A nanobody against a DUF2977 domain-containing protein

The binder covers a helical surface of a DUF2977 domain-containing protein from Anaerofustis, where aromatic and aliphatic side chains lie among polar and charged ones. All structures and changes in binding described here are computed, not measured.

Target: MMEIKYDDNNYVVGFSTLGGIDGGVAFNGEIPSDFDEFYYAYYLDNNILVKDLSKIKEKVNKEELFNELNSIYEWFVEYDNQVKQYERCSRLGIAFDKDINSLDNEAIKKQIRIKEIEKKMSN

Starting nanobody: QVQLVESGGALVQPGGSLRLSCAASGFTLSNYWMRWYRQAPGKEREWVAGMIIPFNITSYEDSVKGRFTISRDDARNTVYLQMNSLKPEDTAVYYCNVGRDRDYWGQGTQVTVSS

Predicted structure:
């Protein structure tokens, strides 16, 4: 027997298989096989636990995202130095020894990735 | 020679506050990133928060967000972790970690939240 606690919109906010849960209600219906992992995405409708896919949170390892963000900012420190060198070479009429367009394309990809990471970490 | 020293760990009541310090010597923190980790007895070390110091960018594990805040004092070459609304689950040894080319760790400071 499982006890389940619901919020005001009937979404699951907690459950207990042993010893009960404060504010819990006994549930005798079928327990979804993924309930332990995704209980917060379920709501009660006519004694059936229904999964709301719009509530599924992406599993986020914030440490890994933070480390990646850090690497991107380090990359931009060097990129900024390369842009300065490119501009100086142009002013002096000498060749720049890297492909500035390739560097710019990578910078655009990294800017997009920064926004993705910040969104995931802000949750 | 590079050294990181954590301090400020103590025994506090639930709901209390502490400020941890991570003081660096032998290098300038403002050019690095730092992370706070914690490890409770019998558990794996877990990431708590981090700061990309040159850009003043911070991030926090969900369980501490809104309660913990990283700050810096460049003049003292020190980073702080302000911990508010402490819970028994926050009981752990807290470590600072500073990395770029190398990984530097402090020795840890014990935080105990108990009535």
């Amino acid at each position: 027997m499982m006890e389940i606690k619901y919020d005001d919109n009937n979404y699951v906010v907690g459950f207990s298989t042993l010893g009960g849960i404060d504010g819990g209600v006994a549930f005798n219906g079928e327990i979804p096989s993924d309930f332990d992992e995704f209980y917060y995405a379920y709501y009660l409708d006519n004694n059936i636990l229904v999964k709301d896919l719009s509530k599924i949170k992406e599993k986020v390892n914030k440490e890994e995202l933070f480390n990646e963000l850090n690497s991107i900012y380090e990359w931009f420190v060097e990129y900024d130095n390369q842009v300065k060198q490119y501009e100086r070479c142009s002013r002096l009429g000498i060749a720049f020894d890297k492909d500035i367009n390739s560097l710019d394309n990578e910078a655009i990809k990294k800017q997009i990735r920064i926004k993705e990471i910040e969104k995931k970490m802000s949750n | 020679q590079v050294q990181l020293v954590e301090s400020g760990g103590a025994l506090v009541q639930p709901g209390g506050s502490l400020r941890l310090s991570c003081a660096a010597s032998g290098f300038t923190l403002s050019n690095y990133w730092m992370r706070w980790y914690r490890q409770a007895p019998g558990k794996e070390r877990e990431w708590v928060a981090g700061m990309i110091i040159p850009f003043n960018i911070t991030s926090y594990e969900d369980s501490v967000k809104g309660r913990f805040t990283i700050s810096r004092d460049d003049a003292r070459n020190t980073v702080y972790l302000q911990m508010n609304s402490l819970k028994p689950e926050d009981t752990a040894v807290y470590y600072c970690n500073v990395g770029r080319d190398r990984d530097y760790w402090g020795q840890g400071t014990q935080v105990t939240v108990s009535s």

Numbering runs sequentially along each chain, without an antibody scheme. Every substitution is in the binder, and each design is made from and compared with the current lead, initially the starting nanobody.

Problem: The starting nanobody has no reliable pose, so its contacts are unknown. What do p.Arg35Tyr in CDR1 and p.Ser59Glu in CDR2 do?

Solution: The pair underperforms in silico. The pose remains uncertain, leaving no contacts to explain why.

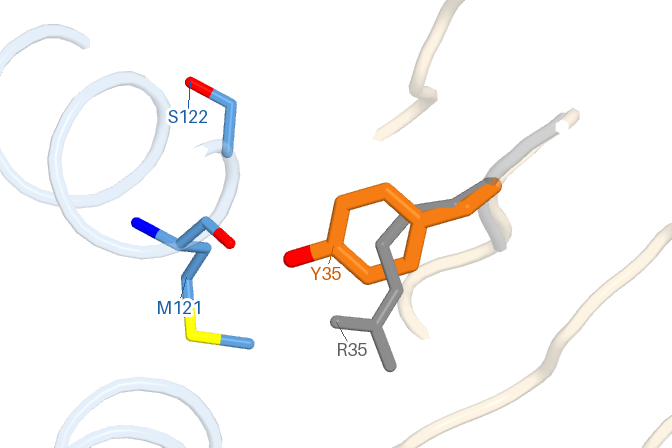
p.Arg35Tyr with target Met121 and Ser122; close-ups show old side chains gray, new ones orange and target residues blue. Only one of the repeated predictions is pictured each time, with dashes for its possible hydrogen bonds; only those that persist from model to model count as bonds in the text.

Problem: What about p.Phe55Leu and p.Ser59Gly, both in CDR2?

Solution: These smaller residues are predicted to be tolerated, with little change and still no dependable pose.

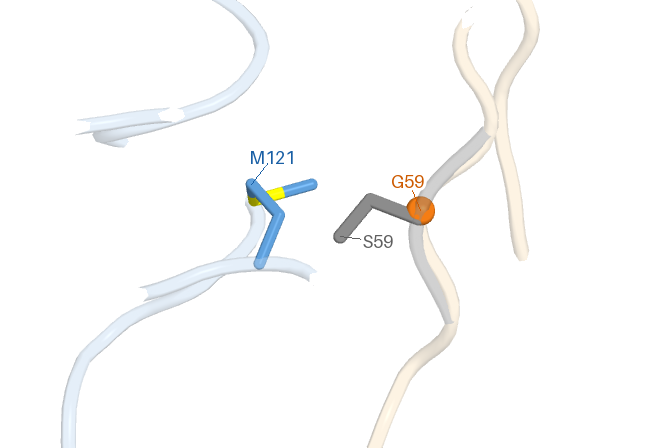
p.Ser59Gly with target Met121.

Problem: How do p.Arg35Lys, p.Ile52Ser and p.Arg100Pro, one in each CDR, fare?

Solution: The modelled interaction stays about level and the placement unresolved. The starting nanobody remains the current lead.

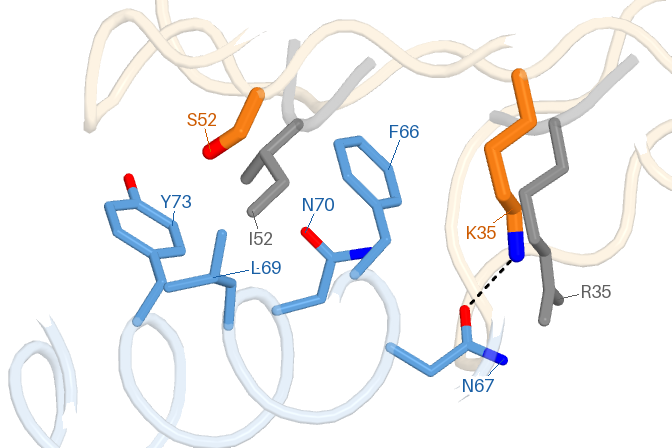
p.Ile52Ser and p.Arg35Lys with target Phe66, Asn67 and Tyr73.

Problem: What follows from p.Trp33Ala in CDR1 and p.Ile53Gly in CDR2?

Solution: This design outperforms in silico and becomes the current lead, now with a credible pose. Ala33 rests against target Phe66, while Gly53 has no lasting contact. Removing bulk may let the loops approach the helix, though neither substitution can be credited alone.

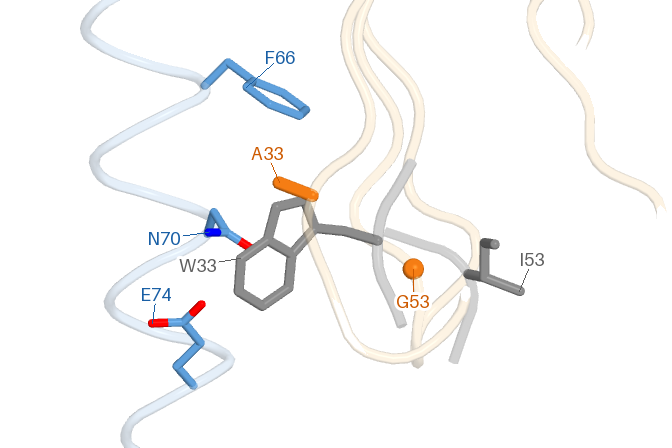
p.Trp33Ala and p.Ile53Gly with target Phe66, Asn70 and Glu74.

Problem: Ala33 and Arg35 both lie against target Phe66, and Arg35 hydrogen-bonds to target Asn67. What do p.Ala33Tyr and p.Arg35Asn do?

Solution: The modelled interaction gets much weaker, and the pose becomes unreliable. Tyrosine may crowd Phe66, and asparagine may be too short to replace arginine.

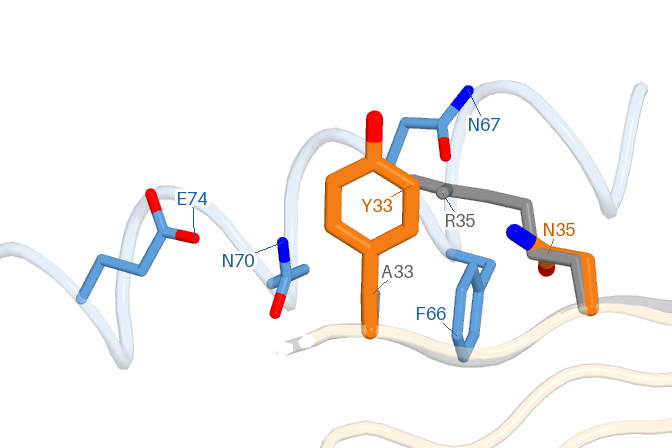
p.Ala33Tyr and p.Arg35Asn with target Phe66 and Asn67.

Problem: Phe55 in CDR2 contacts target Tyr73 and Val77. What is the effect of p.Phe55Thr?

Solution: It is predicted to be advantageous and joins the current lead. Thr55 keeps Tyr73 but gives up Val77. The contacts alone do not explain the gain; perhaps a compact, partly polar residue sits more easily here.

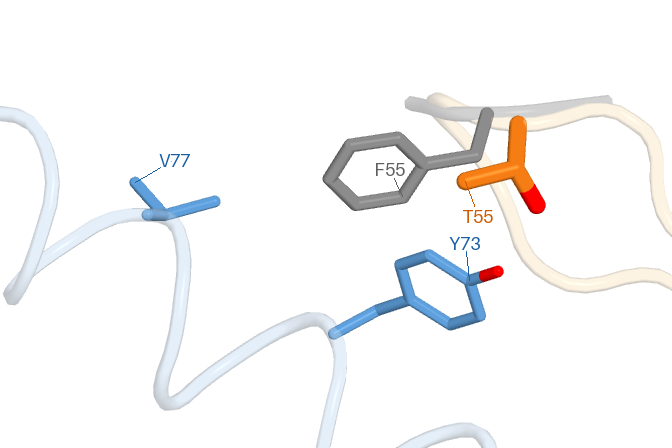
p.Phe55Thr with target Tyr73 and Val77.

Problem: Arg35 engages target Phe66 and Asn67, whereas Thr58 in CDR2 has no regular partner. What about p.Arg35Leu with p.Thr58Ile?

Solution: The combination is predicted to be severely damaging, and no clear pose survives. Leucine's side chain cannot hydrogen-bond to Asn67, a plausible cause, although Ile58 may contribute.

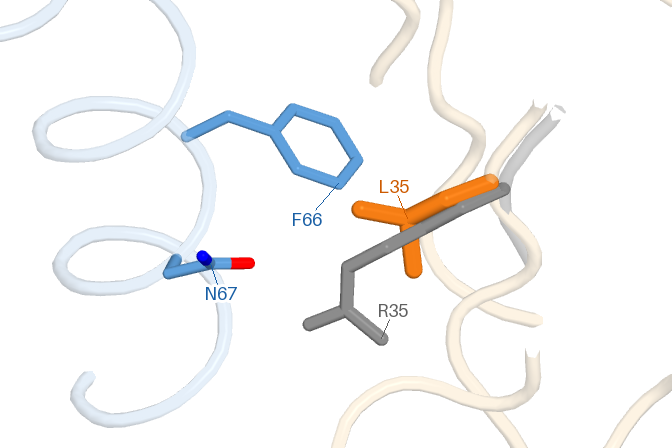
p.Arg35Leu with target Phe66 and Asn67.

Problem: Gly50 in CDR2 just grazes target Phe66. How does p.Gly50Phe fare?

Solution: It underperforms badly in silico, with no trustworthy pose. There is probably too little room for a ring between the binder's backbone and Phe66.

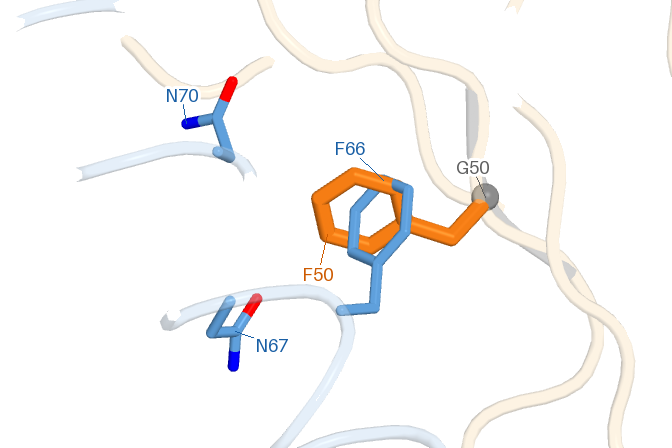
p.Gly50Phe with target Phe66, Asn67 and Asn70.

Problem: In CDR2, Gly50 brushes target Phe66, Ile57 meets target Leu69 and Tyr73, and Ser59 meets target Met121. What do p.Gly50Ser, p.Ile57Val and p.Ser59Asp do?

Solution: The modelled interaction weakens sharply and the placement becomes uncertain. Crowding at position 50, reduced hydrophobic reach at 57 or a charge beside Met121 could each be responsible.

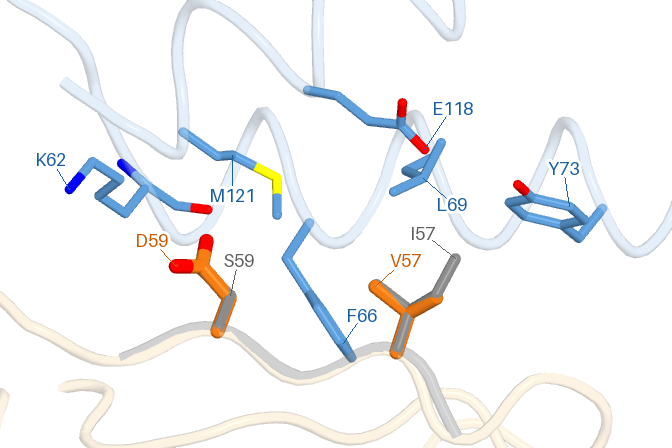
p.Ile57Val and p.Ser59Asp with target Leu69, Tyr73 and Met121.

Problem: Ala33 contacts target Phe66, Met34 skims it, and Ile52 spans target Phe66, Leu69, Asn70 and Tyr73. What of p.Ala33Asn, p.Met34Tyr and p.Ile52Thr?

Solution: Together they are predicted to be highly damaging, leaving no firm pose. Polar groups at 33 and 52 may suit this largely hydrophobic patch poorly, and Tyr34 could disturb the nanobody's core.

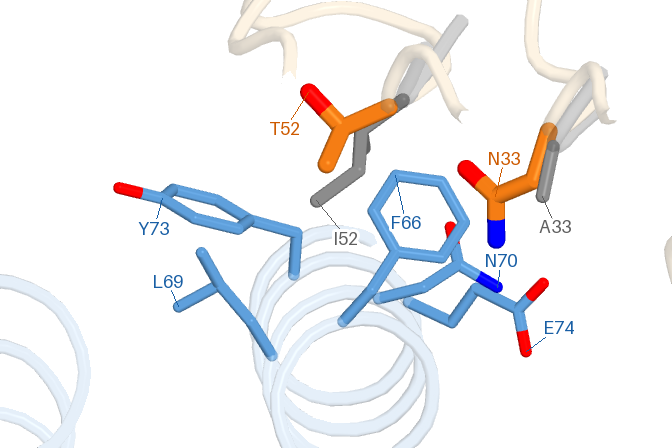
p.Ile52Thr and p.Ala33Asn with target Phe66, Leu69 and Tyr73.

Problem: Asp101 in CDR3 has no consistent target contact. What does p.Asp101Gly change?

Solution: It is predicted to be tolerated, without a gain, and is not kept. Gly101 only grazes target Glu74, suggesting a peripheral position.

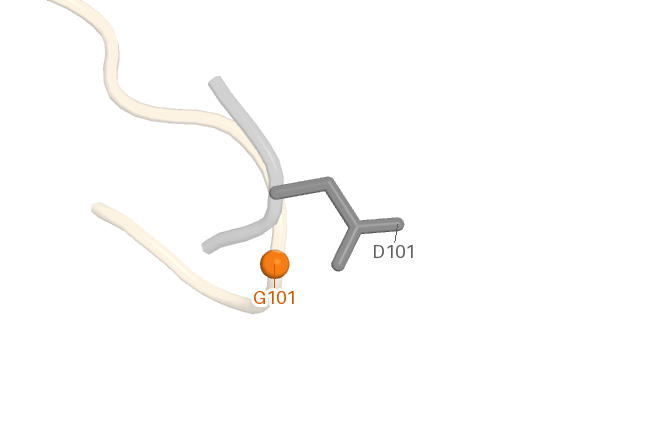
p.Asp101Gly, with no target residue close enough to draw.

Problem: Neighbouring Arg102 also lacks a steady partner. How does p.Arg102Lys fare?

Solution: The modelled interaction is essentially unchanged, and the current lead stands. Lysine preserves the charge and likewise makes no lasting contact.

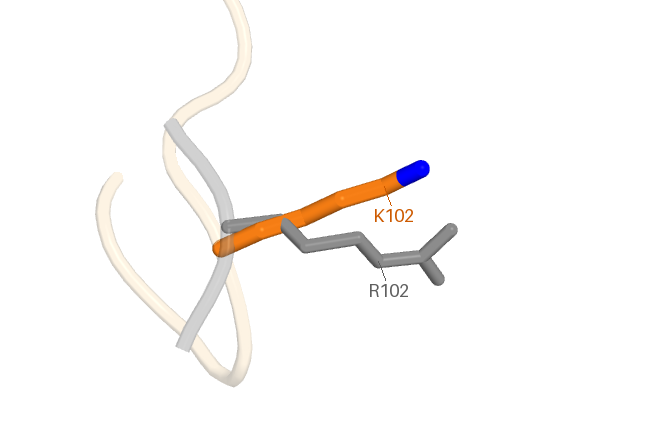
p.Arg102Lys, with no target residue nearby.

Problem: Arg35 contacts target Phe66 and Asn67, while Met51 in CDR2 skims Phe66. What follows from p.Arg35Ser and p.Met51Trp?

Solution: The design underperforms in silico. Ser35 and Trp51 only brush Phe66, and the hydrogen bond disappears, although binder Arg100 now leans on Asn67. That contact apparently cannot make up for losing Arg35 or accommodating tryptophan.

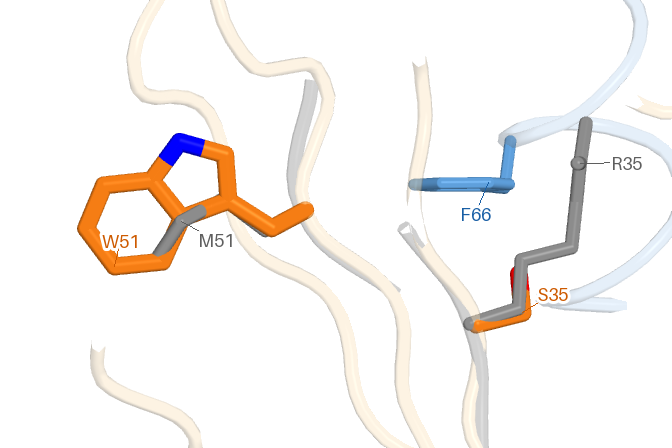
p.Arg35Ser and p.Met51Trp with target Phe66.

Problem: Ala33 sits against target Phe66, and Gly53 has no regular contact. What do p.Ala33Leu and p.Gly53Pro do?

Solution: A much weaker modelled interaction results, without a reliable pose. Leucine may be too large, or proline may restrict a bend that glycine allows in CDR2.

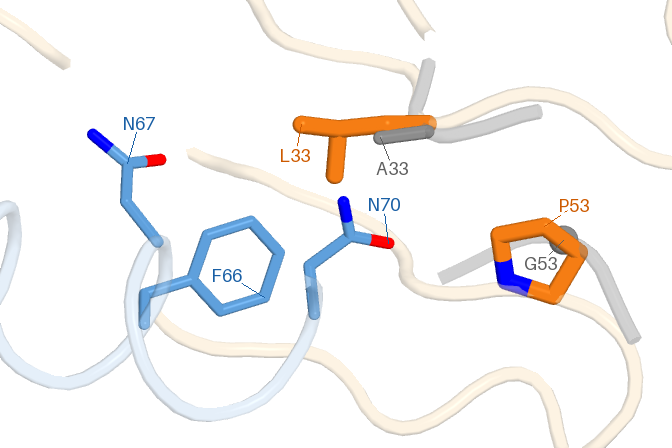
p.Ala33Leu and p.Gly53Pro with target Phe66, Asn67 and Asn70.

Problem: Ala33 meets target Phe66, Ile57 meets target Leu69 and Tyr73, and Arg100 grazes target Glu74. What about p.Ala33Trp, p.Ile57Val and p.Arg100Ser?

Solution: The set is predicted to be very damaging, and the pose is lost. This fits a need for a small residue at 33, though every enlargement there comes with other substitutions.

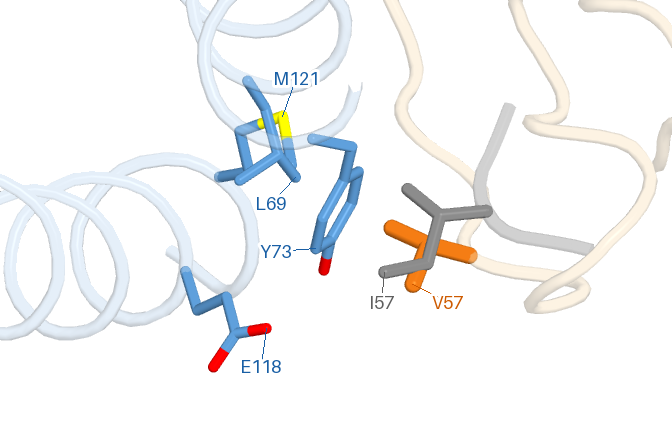
p.Ile57Val with target Leu69, Tyr73 and Met121.

Problem: Asn31 in CDR1, Pro54 in CDR2 and Gly99 in CDR3 have no steady target contacts. How do p.Asn31Asp, p.Pro54Leu and p.Gly99Ser fare?

Solution: The modelled interaction gets stronger, and all three enter the current lead. Leu54 reaches target Tyr73, Glu74 and Val77, while binder Ile52 loses Tyr73. Asp31 and Ser99 gain no lasting partners, so leucine's hydrophobic packing is the likeliest explanation, though it is not tested alone.

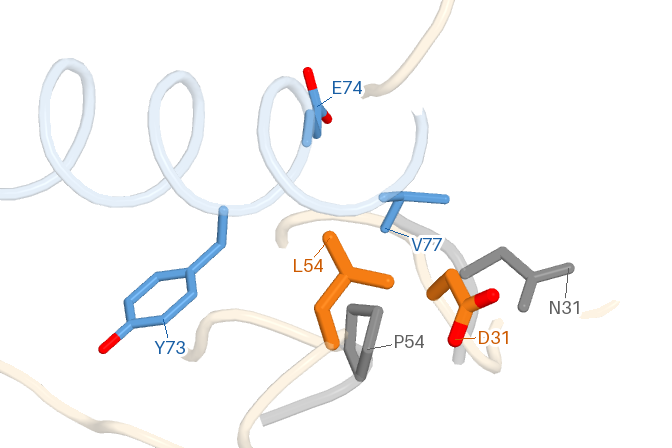
p.Pro54Leu and p.Asn31Asp with target Tyr73, Glu74 and Val77.

Problem: Neither Asp101 nor Asp103 in CDR3 holds a target contact. What do p.Asp101Gly and p.Asp103Gln do together?

Solution: They are predicted to be advantageous and are carried forward. Neither new residue makes a steady contact, so direct packing does not explain it. Shedding two negative charges might ease repulsion from the target's glutamates, although p.Asp101Gly alone makes little difference in the earlier design.

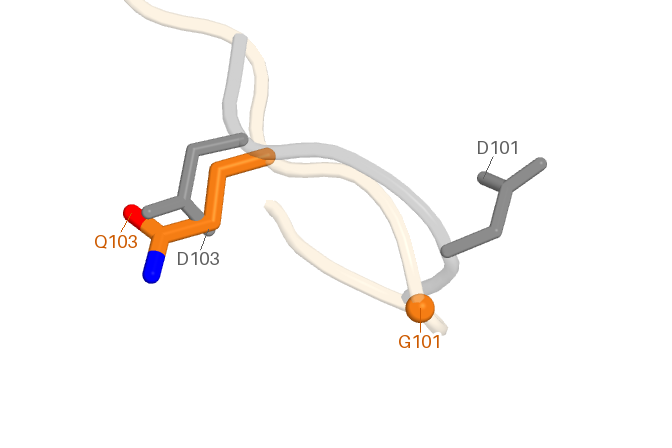
p.Asp101Gly and p.Asp103Gln, with no target residue within drawing range.

Problem: Ile52 contacts target Phe66, Leu69 and Asn70, and Leu54 contacts target Tyr73, Glu74 and Val77. What of p.Ile52Val with p.Leu54Tyr?

Solution: The pair underperforms in silico. Both positions keep their partners, Val52 adds Tyr73, and the backbone of binder Gly53 hydrogen-bonds to Asn70. These additions leave the decline unexplained, a reminder that more contacts need not mean a better fit.

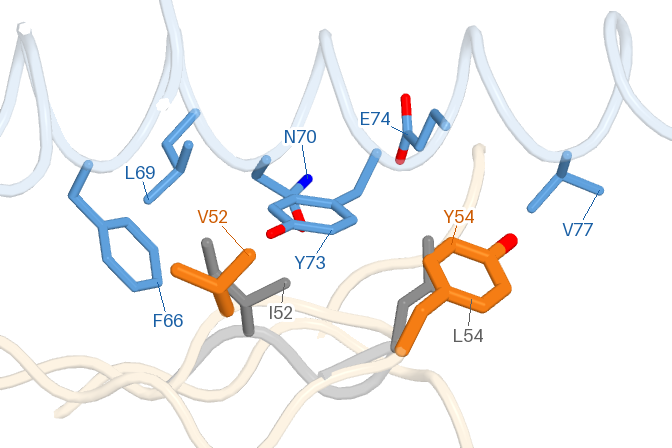
p.Ile52Val and p.Leu54Tyr with target Phe66, Asn70, Tyr73 and Val77.

Problem: Met34 lightly touches target Phe66, and Ser99 now brushes target Glu74. What do p.Met34Val and p.Ser99Asn do?

Solution: The modelled interaction gets far weaker. Val34 still skims Phe66, Asn99 has no steady contact, and binder Leu54 loses target Val77. Position 34 usually points into a nanobody's core, so an indirect shift of the loops is plausible.

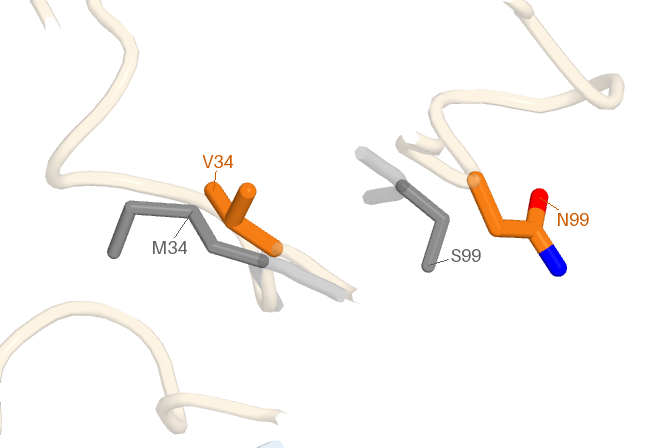
p.Met34Val and p.Ser99Asn, with no target residue close enough to show.

The best design overall carries p.Asn31Asp, p.Trp33Ala, p.Ile53Gly, p.Pro54Leu, p.Phe55Thr, p.Gly99Ser, p.Asp101Gly and p.Asp103Gln. It far outperforms the starting nanobody in silico, though its predicted interface is only moderately certain.

Final nanobody: QVQLVESGGALVQPGGSLRLSCAASGFTLSDYAMRWYRQAPGKEREWVAGMIGLTNITSYEDSVKGRFTISRDDARNTVYLQMNSLKPEDTAVYYCNVSRGRQYWGQGTQVTVSS

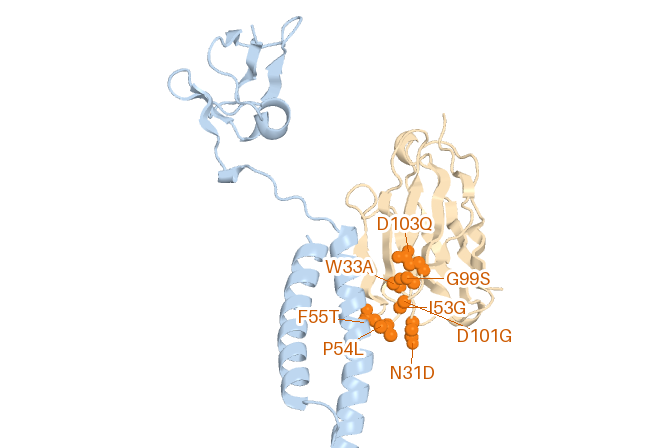
The final complex, target pale blue and binder pale orange, with side chains that differ from the start as orange spheres.

In this model the framework also takes part. Binder Tyr37 hydrogen-bonds to target Glu63, Trp47 lies against target Lys62, Glu63 and Phe66, and Asp62 forms a salt bridge with target Lys62. Binder Lys65 hydrogen-bonds to the backbone of target Ser122, despite sitting near the like charge of Lys62. None of these binder positions is varied.

Around target Phe66, the predictions favor a close fit: small alanine at binder position 33, glycine at 50, and a long arginine at 35 that also hydrogen-bonds to target Asn67. Along target Leu69, Asn70, Tyr73 and Val77, they favor aliphatic Ile52, Leu54 and Ile57, with flexible Gly53 and compact Thr55. They also lean toward keeping binder Met34 and having a less acidic CDR3. They disfavor bulk at 33 or 50, replacing Arg35 and shortening the isoleucines, although only the warning at 50 rests on a substitution made alone.